# Design review: a minibinder against an HNH/Endo VII nuclease toxin

The target is an HNH/Endo VII superfamily nuclease toxin from Eubacteriales, possibly a single domain of it.

Target sequence: MKGYNSDYGGGGNGKAVNGEDYNGAGSKSVGRVDSVNITADVHSVPTTGEPNSVSKNYKDGKLDSERYYDGDGNAYLDIDYSDHGNPKTHPKVPHEHNIWFDNDGGFHRGRDKGINK

Starting binder sequence: MKKEEKIFYNVLSDFEDMGKDIKKAISKANKNKDEKEIKKEFEEILKKHNVKMSKTFFKIIFKQILKKIKSQ

Folding the sequences together gives this model.
């Protein structure tokens, strides 16, 4: 069973293979991170991306959100650093959302929840 | 501080090791250094740290690098 990213030895608390600290607010939900994509003011971050990567979207010059991709390139976790201006919910930030795909490939994003420390 | 300069310093803070390499490259450059050479060095720093930037983000950071080199 060698060759899967499951024997990686990395992952967990957000340390990238190159030594950068990309640990997503210290979340234990963050797995292996081999690379980082940085964007600005992207409205919709792709639900698939580079295997074992994170997309960091900056808004107004500050880190706004992160989307983490597993070894298959599928998103599995979002971390939000802003409430996106929603006055009704005012969710506490930072917070995380679990992401999963159903058997038909349908994308699902769970409720915001506190960072899994 | 202007928005683009704020972005630059926030990125250097958010990416501590990459930020150190960028600062070092700026401090070693003289203000007459060829812009294409500066761009190549910046791209090599991004590759070293496994960082990819959108075209828009790259332009913002690169413009700040050039500004800092010219102002020393």
């Amino acid at each position: 069973m060698k060759g899967y990213n499951s024997d990686y030895g990395g992952g967990g608390n957000g340390k990238a293979v190159n030594g950068e600290d990309y640990n997503g607010a210290g979340s234990k939900s963050v797995g292996r991170v081999d690379s980082v994509n940085i964007t600005a003011d992207v409205h919709s971050v792709p639900t698939t991306g580079e295997p074992n990567s994170v997309s960091k979207n900056y808004k107004d010059g500050k880190l706004d959100s992160e989307r983490y991709y597993d070894g298959d390139g599928n998103a599995y976790l979002d971390i939000d650093y802003s409430d996106h201006g929603n006055p009704k919910t005012h969710p506490k930030v930072p917070h995380e959302h679990n992401i999963w795909f159903d058997n038909d490939g349908g994308f699902h994003r769970g409720r915001d929840k506190g960072i899994n420390k | 501080m202007k928005k683009e300069e704020k972005i630059f310093y926030n990125v250097l803070s958010d990416f501590e090791d990459m930020g150190k390499d960028i600062k070092k490259a700026i401090s070693k450059a003289n203000k007459n250094k060829d812009e294409k050479e500066i761009k190549k060095e910046f791209e090599e720093i991004l590759k070293k740290h496994n960082v990819k930037m959108s075209k828009t983000f790259f332009k913002i950071i690169f413009k700040q690098i050039l500004k800092k080199i010219k102002s020393q």

Every structure and outcome here is a computed prediction, not a measurement.

## Step 1: p.His49Val and p.Val51Met

Together, p.His49Val and p.Val51Met greatly weaken predicted binding, so the starting design remains the template. Binder His49, in helix 3, hydrogen-bonds to target Glu20 and makes a backbone hydrogen bond with target Asn18. Val51, on the binder's strand, rests against target Ile38. Valine at 49 removes a polar side chain, which may matter, but the variant has no reliable pose and the two effects cannot be separated.

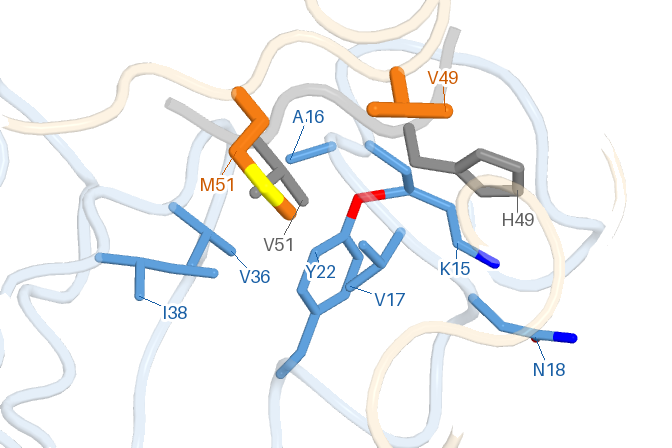
The p.His49Val and p.Val51Met changes near target Asn18, Tyr22, Val36 and Ile38, with old side chains gray, new ones orange and target residues blue. Throughout, dashed lines are the polar contacts of just the one model drawn; the text follows the consensus of the predictions, so the two can differ.

## Step 2: p.Glu16Met

The binder bearing p.Glu16Met is predicted to engage the target about as tightly as the template does, and is not kept. Glu16, in binder helix 2, only grazes target Glu20, and methionine merely brushes target Glu20 and Asp21. This acidic loop apparently offers methionine little.

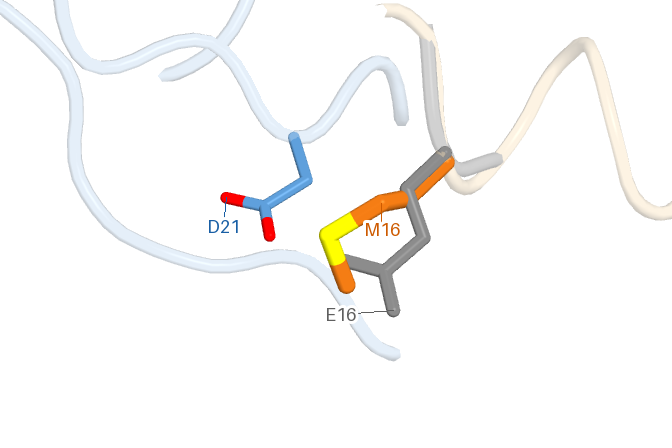
The p.Glu16Met change near target Asp21, with the old binder laid onto the new pose.

## Step 3: p.Asp14Trp

The sequence containing p.Asp14Trp is predicted to bind far more loosely and is dropped. Asp14, in binder helix 1, hydrogen-bonds to target Tyr58. A carboxylate is a good acceptor for a tyrosine hydroxyl, and bulky tryptophan probably cannot replace it, although the variant's placement is uncertain.

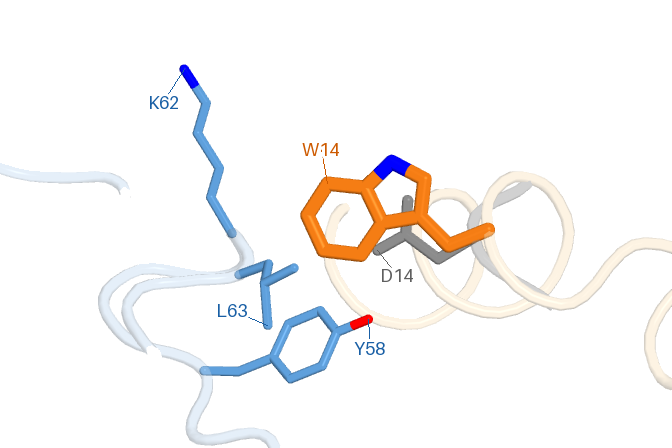
The p.Asp14Trp variant laid onto the template's pose, near target Tyr58, Lys62 and Leu63.

## Step 4: p.Asn10Leu

The p.Asn10Leu variant shows greatly reduced predicted binding, and the template stands. Binder Asn10, a helical turn from Asp14, hydrogen-bonds to the backbone of target Gly61. No dependable pose emerges with leucine, which is similar in size but lacks the amide, so the lost bond is a likely cause.

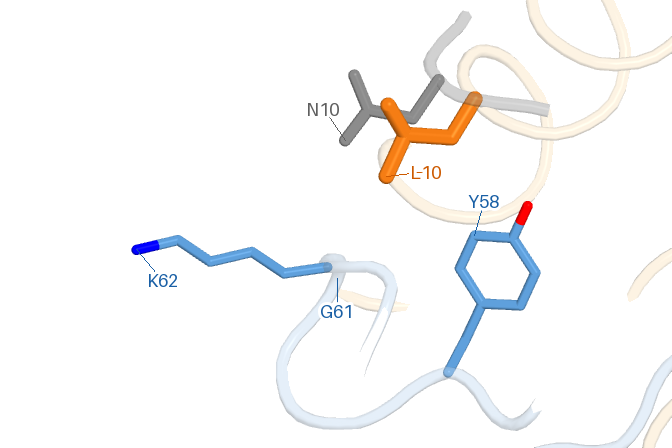
The p.Asn10Leu change beside target Tyr58, Gly61 and Lys62.

## Step 5: p.Lys52Phe and p.Met53Gln

Combining p.Lys52Phe and p.Met53Gln weakens predicted binding, and neither is kept. Binder Lys52 pairs backbone to backbone with target Val36 and Ile38, as neighbouring strands do, while binder Met53 leans on that same isoleucine. Polar glutamine may suit this nonpolar spot poorly, but with paired changes and no trustworthy pose the cause stays open.

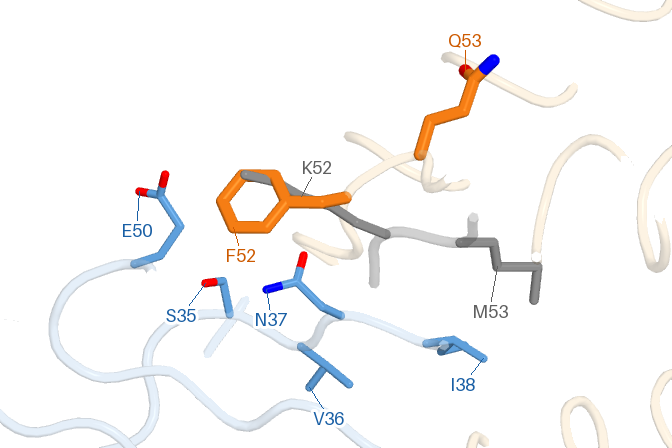
The p.Lys52Phe and p.Met53Gln changes near target Val36, Asn37, Ile38 and Glu50.

## Step 6: p.Lys52Leu

The binder bearing p.Lys52Leu is predicted to engage the target far less tightly than the template does, and is set aside. Leucine could in principle keep lysine's backbone bonds to target Val36 and Ile38, so these contacts do not explain the loss, and the variant cannot be placed reliably. The positive charge may matter, since target Glu50 lies nearby.

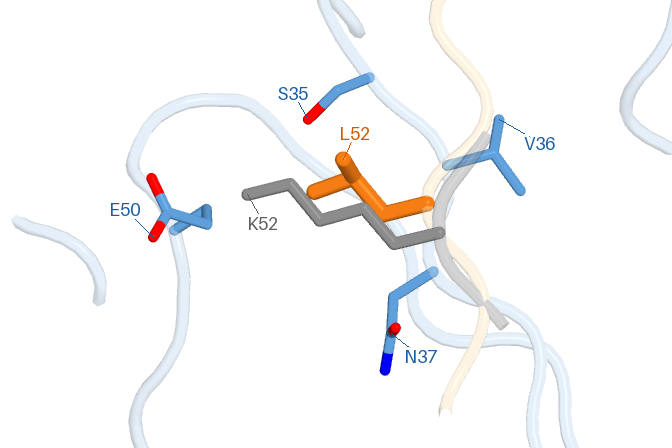
The p.Lys52Leu change near target Ser35, Val36, Asn37 and Glu50.

## Step 7: p.Asn10Leu and p.Glu16Gln

The sequence containing p.Asn10Leu and p.Glu16Gln is expected to bind more loosely and is not adopted. Its pose is uncertain, but leucine again removes the amide that bonds to target Gly61, while binder Glu16 has little contact to lose. The drop is smaller than with leucine alone, for no evident structural reason.

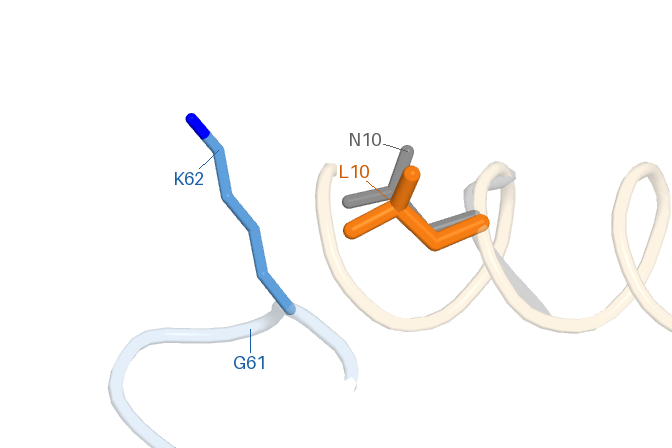
The p.Asn10Leu change near target Gly61 and Lys62, with the variant laid onto the template's pose.

## Step 8: p.His49Gln

The p.His49Gln variant shows reduced predicted binding, so histidine stays. In the template, binder His49 bonds to target Asn18 and Glu20, whereas the glutamine variant finds no convincing pose. Glutamine can also donate hydrogen bonds, which suggests that polarity alone is insufficient and that histidine's shape may count.

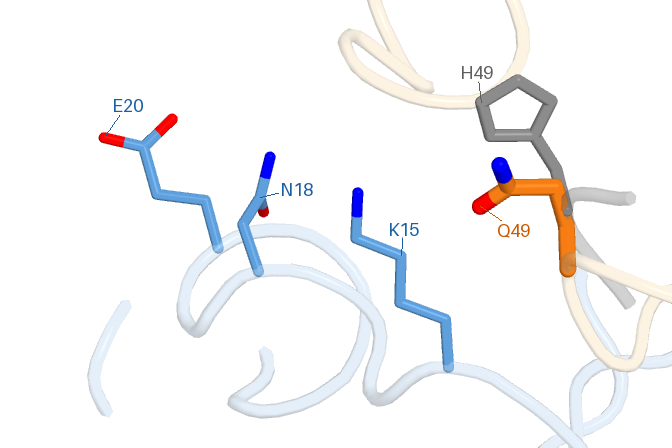
The p.His49Gln change near target Lys15, Asn18 and Glu20.

## Step 9: p.Asp14Met and p.Met53Leu

Pairing p.Asp14Met with p.Met53Leu sharply weakens predicted binding, and both are dropped. Methionine cannot reproduce the aspartate's bond to target Tyr58, and without a reliable pose it is unclear whether binder Leu53 still meets target Ile38. Step 3 makes position 14 the likelier cause.

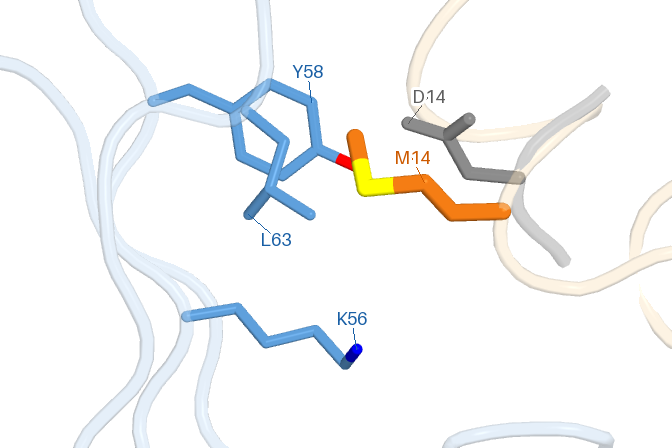
The p.Asp14Met change near target Lys56, Tyr58 and Leu63, with the variant laid onto the template's pose.

## Step 10: p.Asn50His

The binder bearing p.Asn50His is predicted to engage the target more tightly than the template does, and becomes the new template. Asn50, in the loop before the binder's strand, touches target Ser35 and shares a backbone hydrogen bond with target Val36. Histidine keeps both and also reaches target Val17, so the ring's broader surface plausibly supplies the gain.

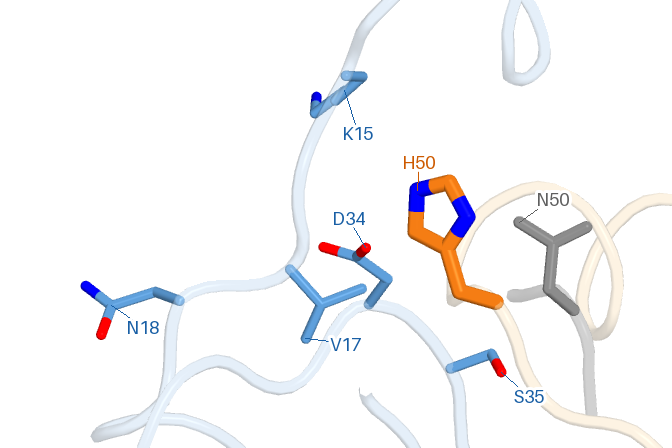
The p.Asn50His change near target Val17, Asn18, Asp34 and Ser35.

## Step 11: p.His49Trp and p.Lys52Val

The sequence containing p.His49Trp and p.Lys52Val is predicted to bind much more loosely and is discarded. In the new template, binder His49 makes a backbone hydrogen bond with target Tyr22, which tryptophan preserves. Valine likewise preserves the pairing with target Val36 and Ile38. The contacts leave the loss unexplained, though both positions are also sensitive to single changes.

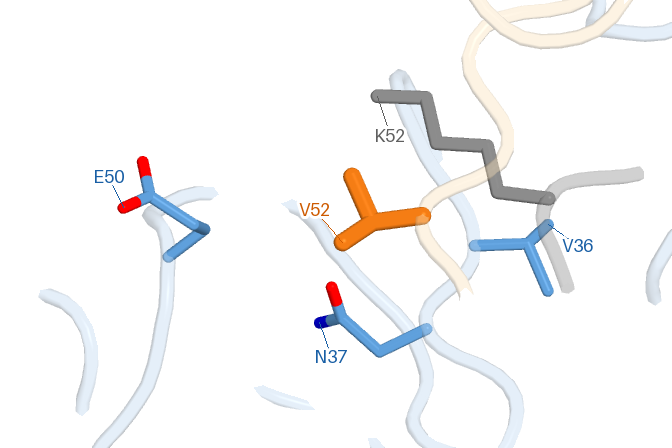
The p.Lys52Val change near target Val36, Asn37 and Glu50.

## Step 12: p.Asn10Leu

On the His50 template, the p.Asn10Leu variant shows greatly reduced predicted binding, and asparagine stays. As in step 4, the side chain can no longer bond to target Gly61, and no credible pose results. The gain at binder position 50 apparently cannot compensate.

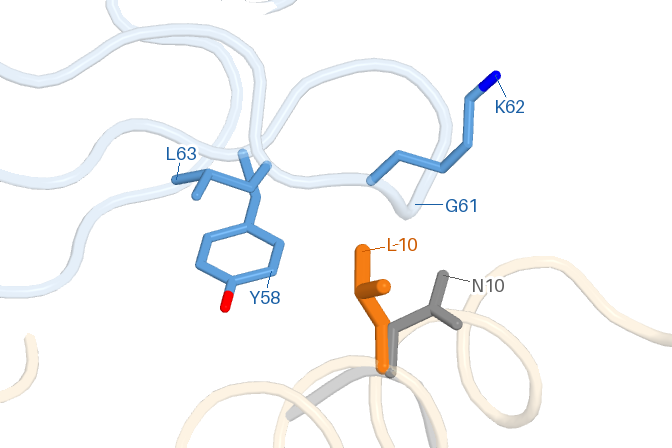
The p.Asn10Leu variant laid onto the template's pose, near target Tyr58, Gly61, Lys62 and Leu63.

## Step 13: p.Lys6Glu

The p.Lys6Glu change has essentially no effect on predicted binding and is not kept. Lys6, in binder helix 1, lies against target Gly61 and Lys62. Glutamate might attract that target lysine, yet it hardly reaches it. Binder Lys3 also loses a salt bridge to target Asp41, and binder His50 leaves target Val17, perhaps offsetting any electrostatic benefit.

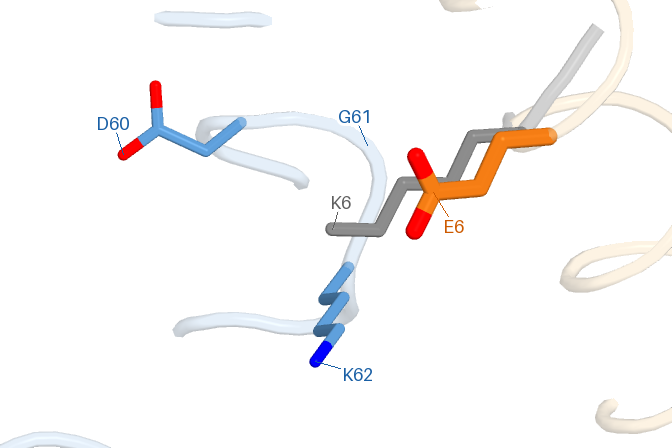
The p.Lys6Glu change near target Asp60, Gly61 and Lys62.

## Step 14: p.Ile7Phe

The binder bearing p.Ile7Phe is predicted to engage the target far more tightly than the template does, and the change is carried forward alongside His50. Ile7, in binder helix 1, contacts only target Gly61, whereas phenylalanine also reaches target Ala40 and Tyr58. The ring probably fills a largely nonpolar space that isoleucine leaves open, outweighing the lost contact between binder Val11 and target Tyr58.

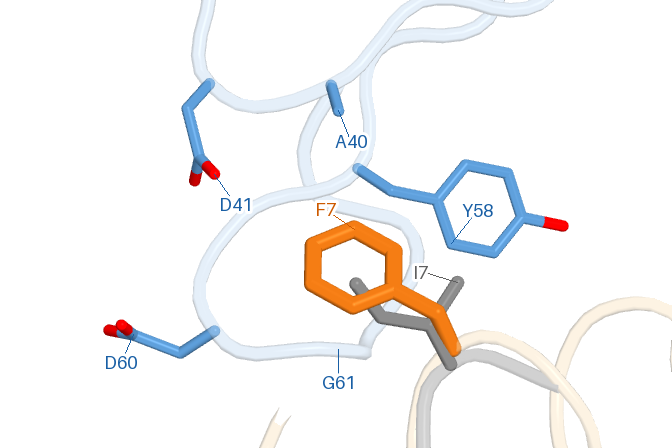
The p.Ile7Phe change near target Ala40, Tyr58 and Gly61, with the old binder laid onto the new pose.

## Step 15: p.Glu16Pro and p.Phe57Ala

The sequence containing p.Glu16Pro and p.Phe57Ala is predicted to bind more tightly, and both changes enter the template. Binder Glu16 has no lasting contact, while proline settles against target Asp21. In binder helix 4, Ala57 retains phenylalanine's contacts with target Ile38 and Thr39 but gives up target Ala40 and Tyr58.

Elsewhere, binder Phe7 and Val11 now reach target Ile38, Val11 regains target Tyr58, and binder Lys3 loses its salt bridge to target Asp41. Removing the ring may let helix 1 seat better, and proline removes a negative charge near an acidic loop, but neither change can be credited alone.

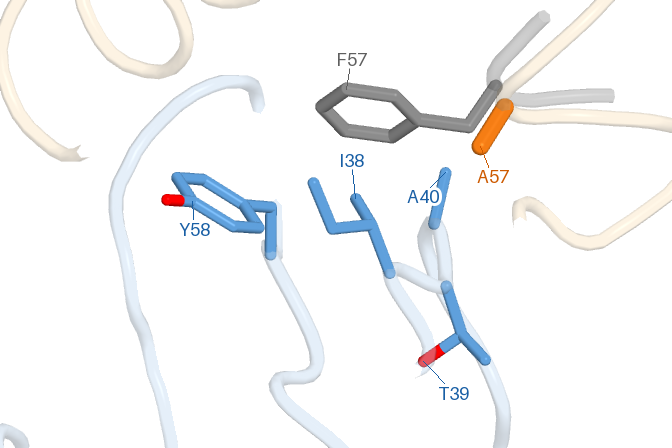
The p.Phe57Ala change near target Ile38, Thr39, Ala40 and Tyr58.

## Step 16: p.Val51Met

The p.Val51Met variant shows roughly unchanged predicted binding, so valine stays. Methionine keeps the contact with target Ile38 and adds target Val36. Binder Lys52 picks up target Asn37, while binder Pro16 loses target Asp21. This tolerance points to position 49 as the problem in step 1, although the template differs.

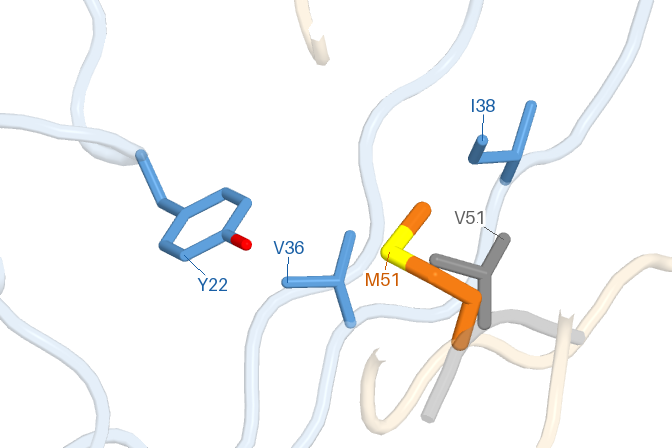
The p.Val51Met change near target Tyr22, Val36 and Ile38.

## Step 17: p.Asp17Gln and p.Ser54Glu

Together, p.Asp17Gln and p.Ser54Glu have little effect on predicted binding, and neither is retained. Asp17, in binder helix 2, skims target Asn18 and Gly19, whereas glutamine rests on target Glu20 and makes a backbone hydrogen bond with it. Just past the binder's strand, Glu54 keeps serine's backbone bond to target Ile38 and its contact with target Thr39. Binder His49 gains a bond to target Asn18 while binder Pro16 leaves target Asp21, apparently an even trade.

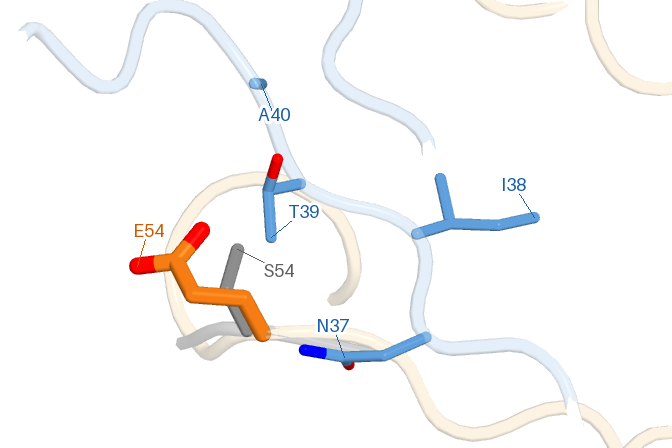
The p.Ser54Glu change near target Asn37, Ile38, Thr39 and Ala40.

## Step 18: p.Phe7Trp and p.Met18Val

The binder bearing p.Phe7Trp and p.Met18Val is predicted to engage the target less tightly than the template does, and is dropped. Tryptophan keeps target Tyr58 and Gly61 but exchanges target Ile38 for Ala40, which binder Thr56 now also touches. Binder Lys3, Lys6 and Val11 lose target Asp60, Gly61 and Ile38, respectively. The larger ring may push helix 1 outward. Neither residue at binder position 18 holds a target contact, but an effect on the fold remains possible.

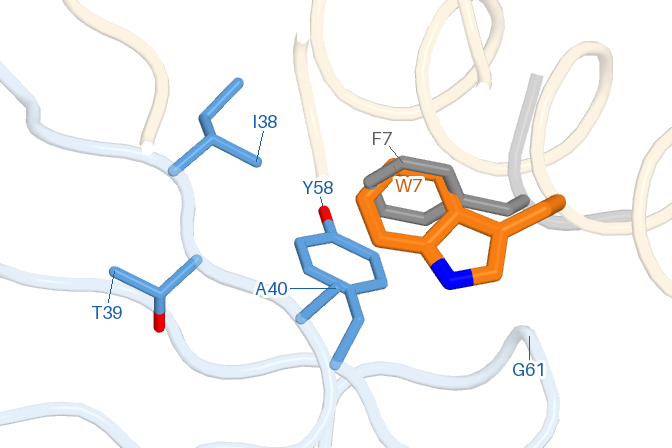
The p.Phe7Trp change near target Ile38, Ala40, Tyr58 and Gly61.

## Step 19: p.Met53Leu

The sequence containing p.Met53Leu is predicted to bind with much the same tightness and is not adopted. Leucine meets target Ile38 as methionine does, though binder Pro16 loses target Asp21. Either nonpolar side chain seems adequate, which supports position 14 as the cause in step 9.

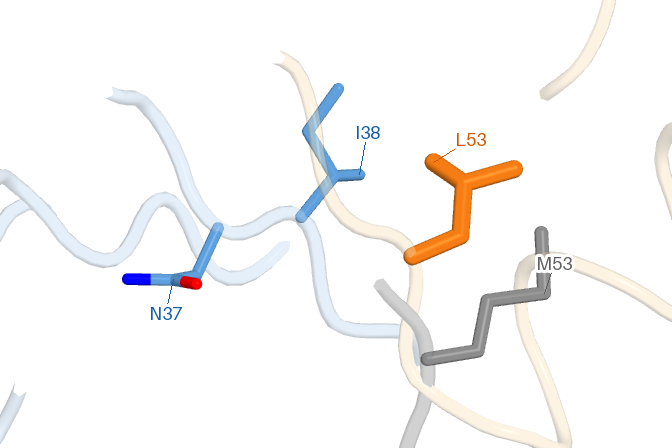
The p.Met53Leu change near target Asn37 and Ile38.

## The final design

The best design is the template from step 15, carrying p.Ile7Phe, p.Glu16Pro, p.Asn50His and p.Phe57Ala. Its predicted binding is far better than the starting design's, and its interface is modelled with confidence.

Final binder sequence: MKKEEKFFYNVLSDFPDMGKDIKKAISKANKNKDEKEIKKEFEEILKKHHVKMSKTAFKIIFKQILKKIKSQ

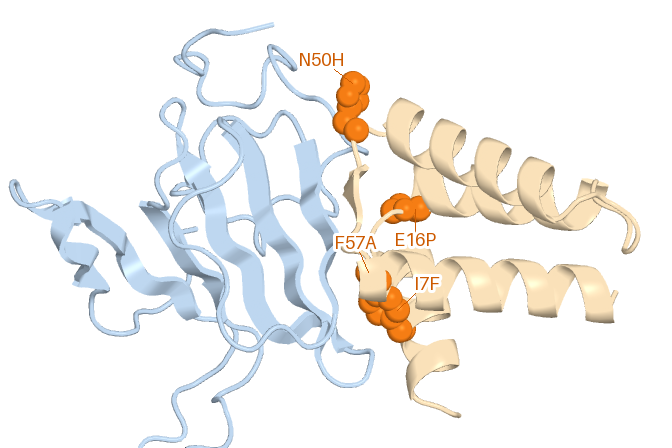
The whole final complex, with the target pale blue, the binder pale orange and side chains that differ from the start as orange spheres.

## What this target wants from a binder

The predictions favor backbone pairing from binder positions 50, 52 and 54 to target Val36 and Ile38, with nonpolar side chains gathered around that isoleucine: binder Phe7, Val11, Phe15, Val51, Met53 and Ala57. Phenylalanine at 7 gives the largest modelled gain, and histidine at 50 also helps. Alanine at 57 and proline at 16 are supported only as a pair.

They also favor specific polar residues: binder Asn10 for the backbone of target Gly61, binder Asp14 for target Tyr58, and binder Lys52, which forms a salt bridge with target Glu50 in the final model. Binder His49 is worth keeping, although the final contacts do not show why.

The predictions argue against hydrophobic replacements at binder positions 10, 14 and 52 and, less certainly, against tryptophan at 7. Methionine at 51, leucine at 53, glutamate at 6, and glutamine at 17 paired with glutamate at 54 are tolerated but bring no predicted gain.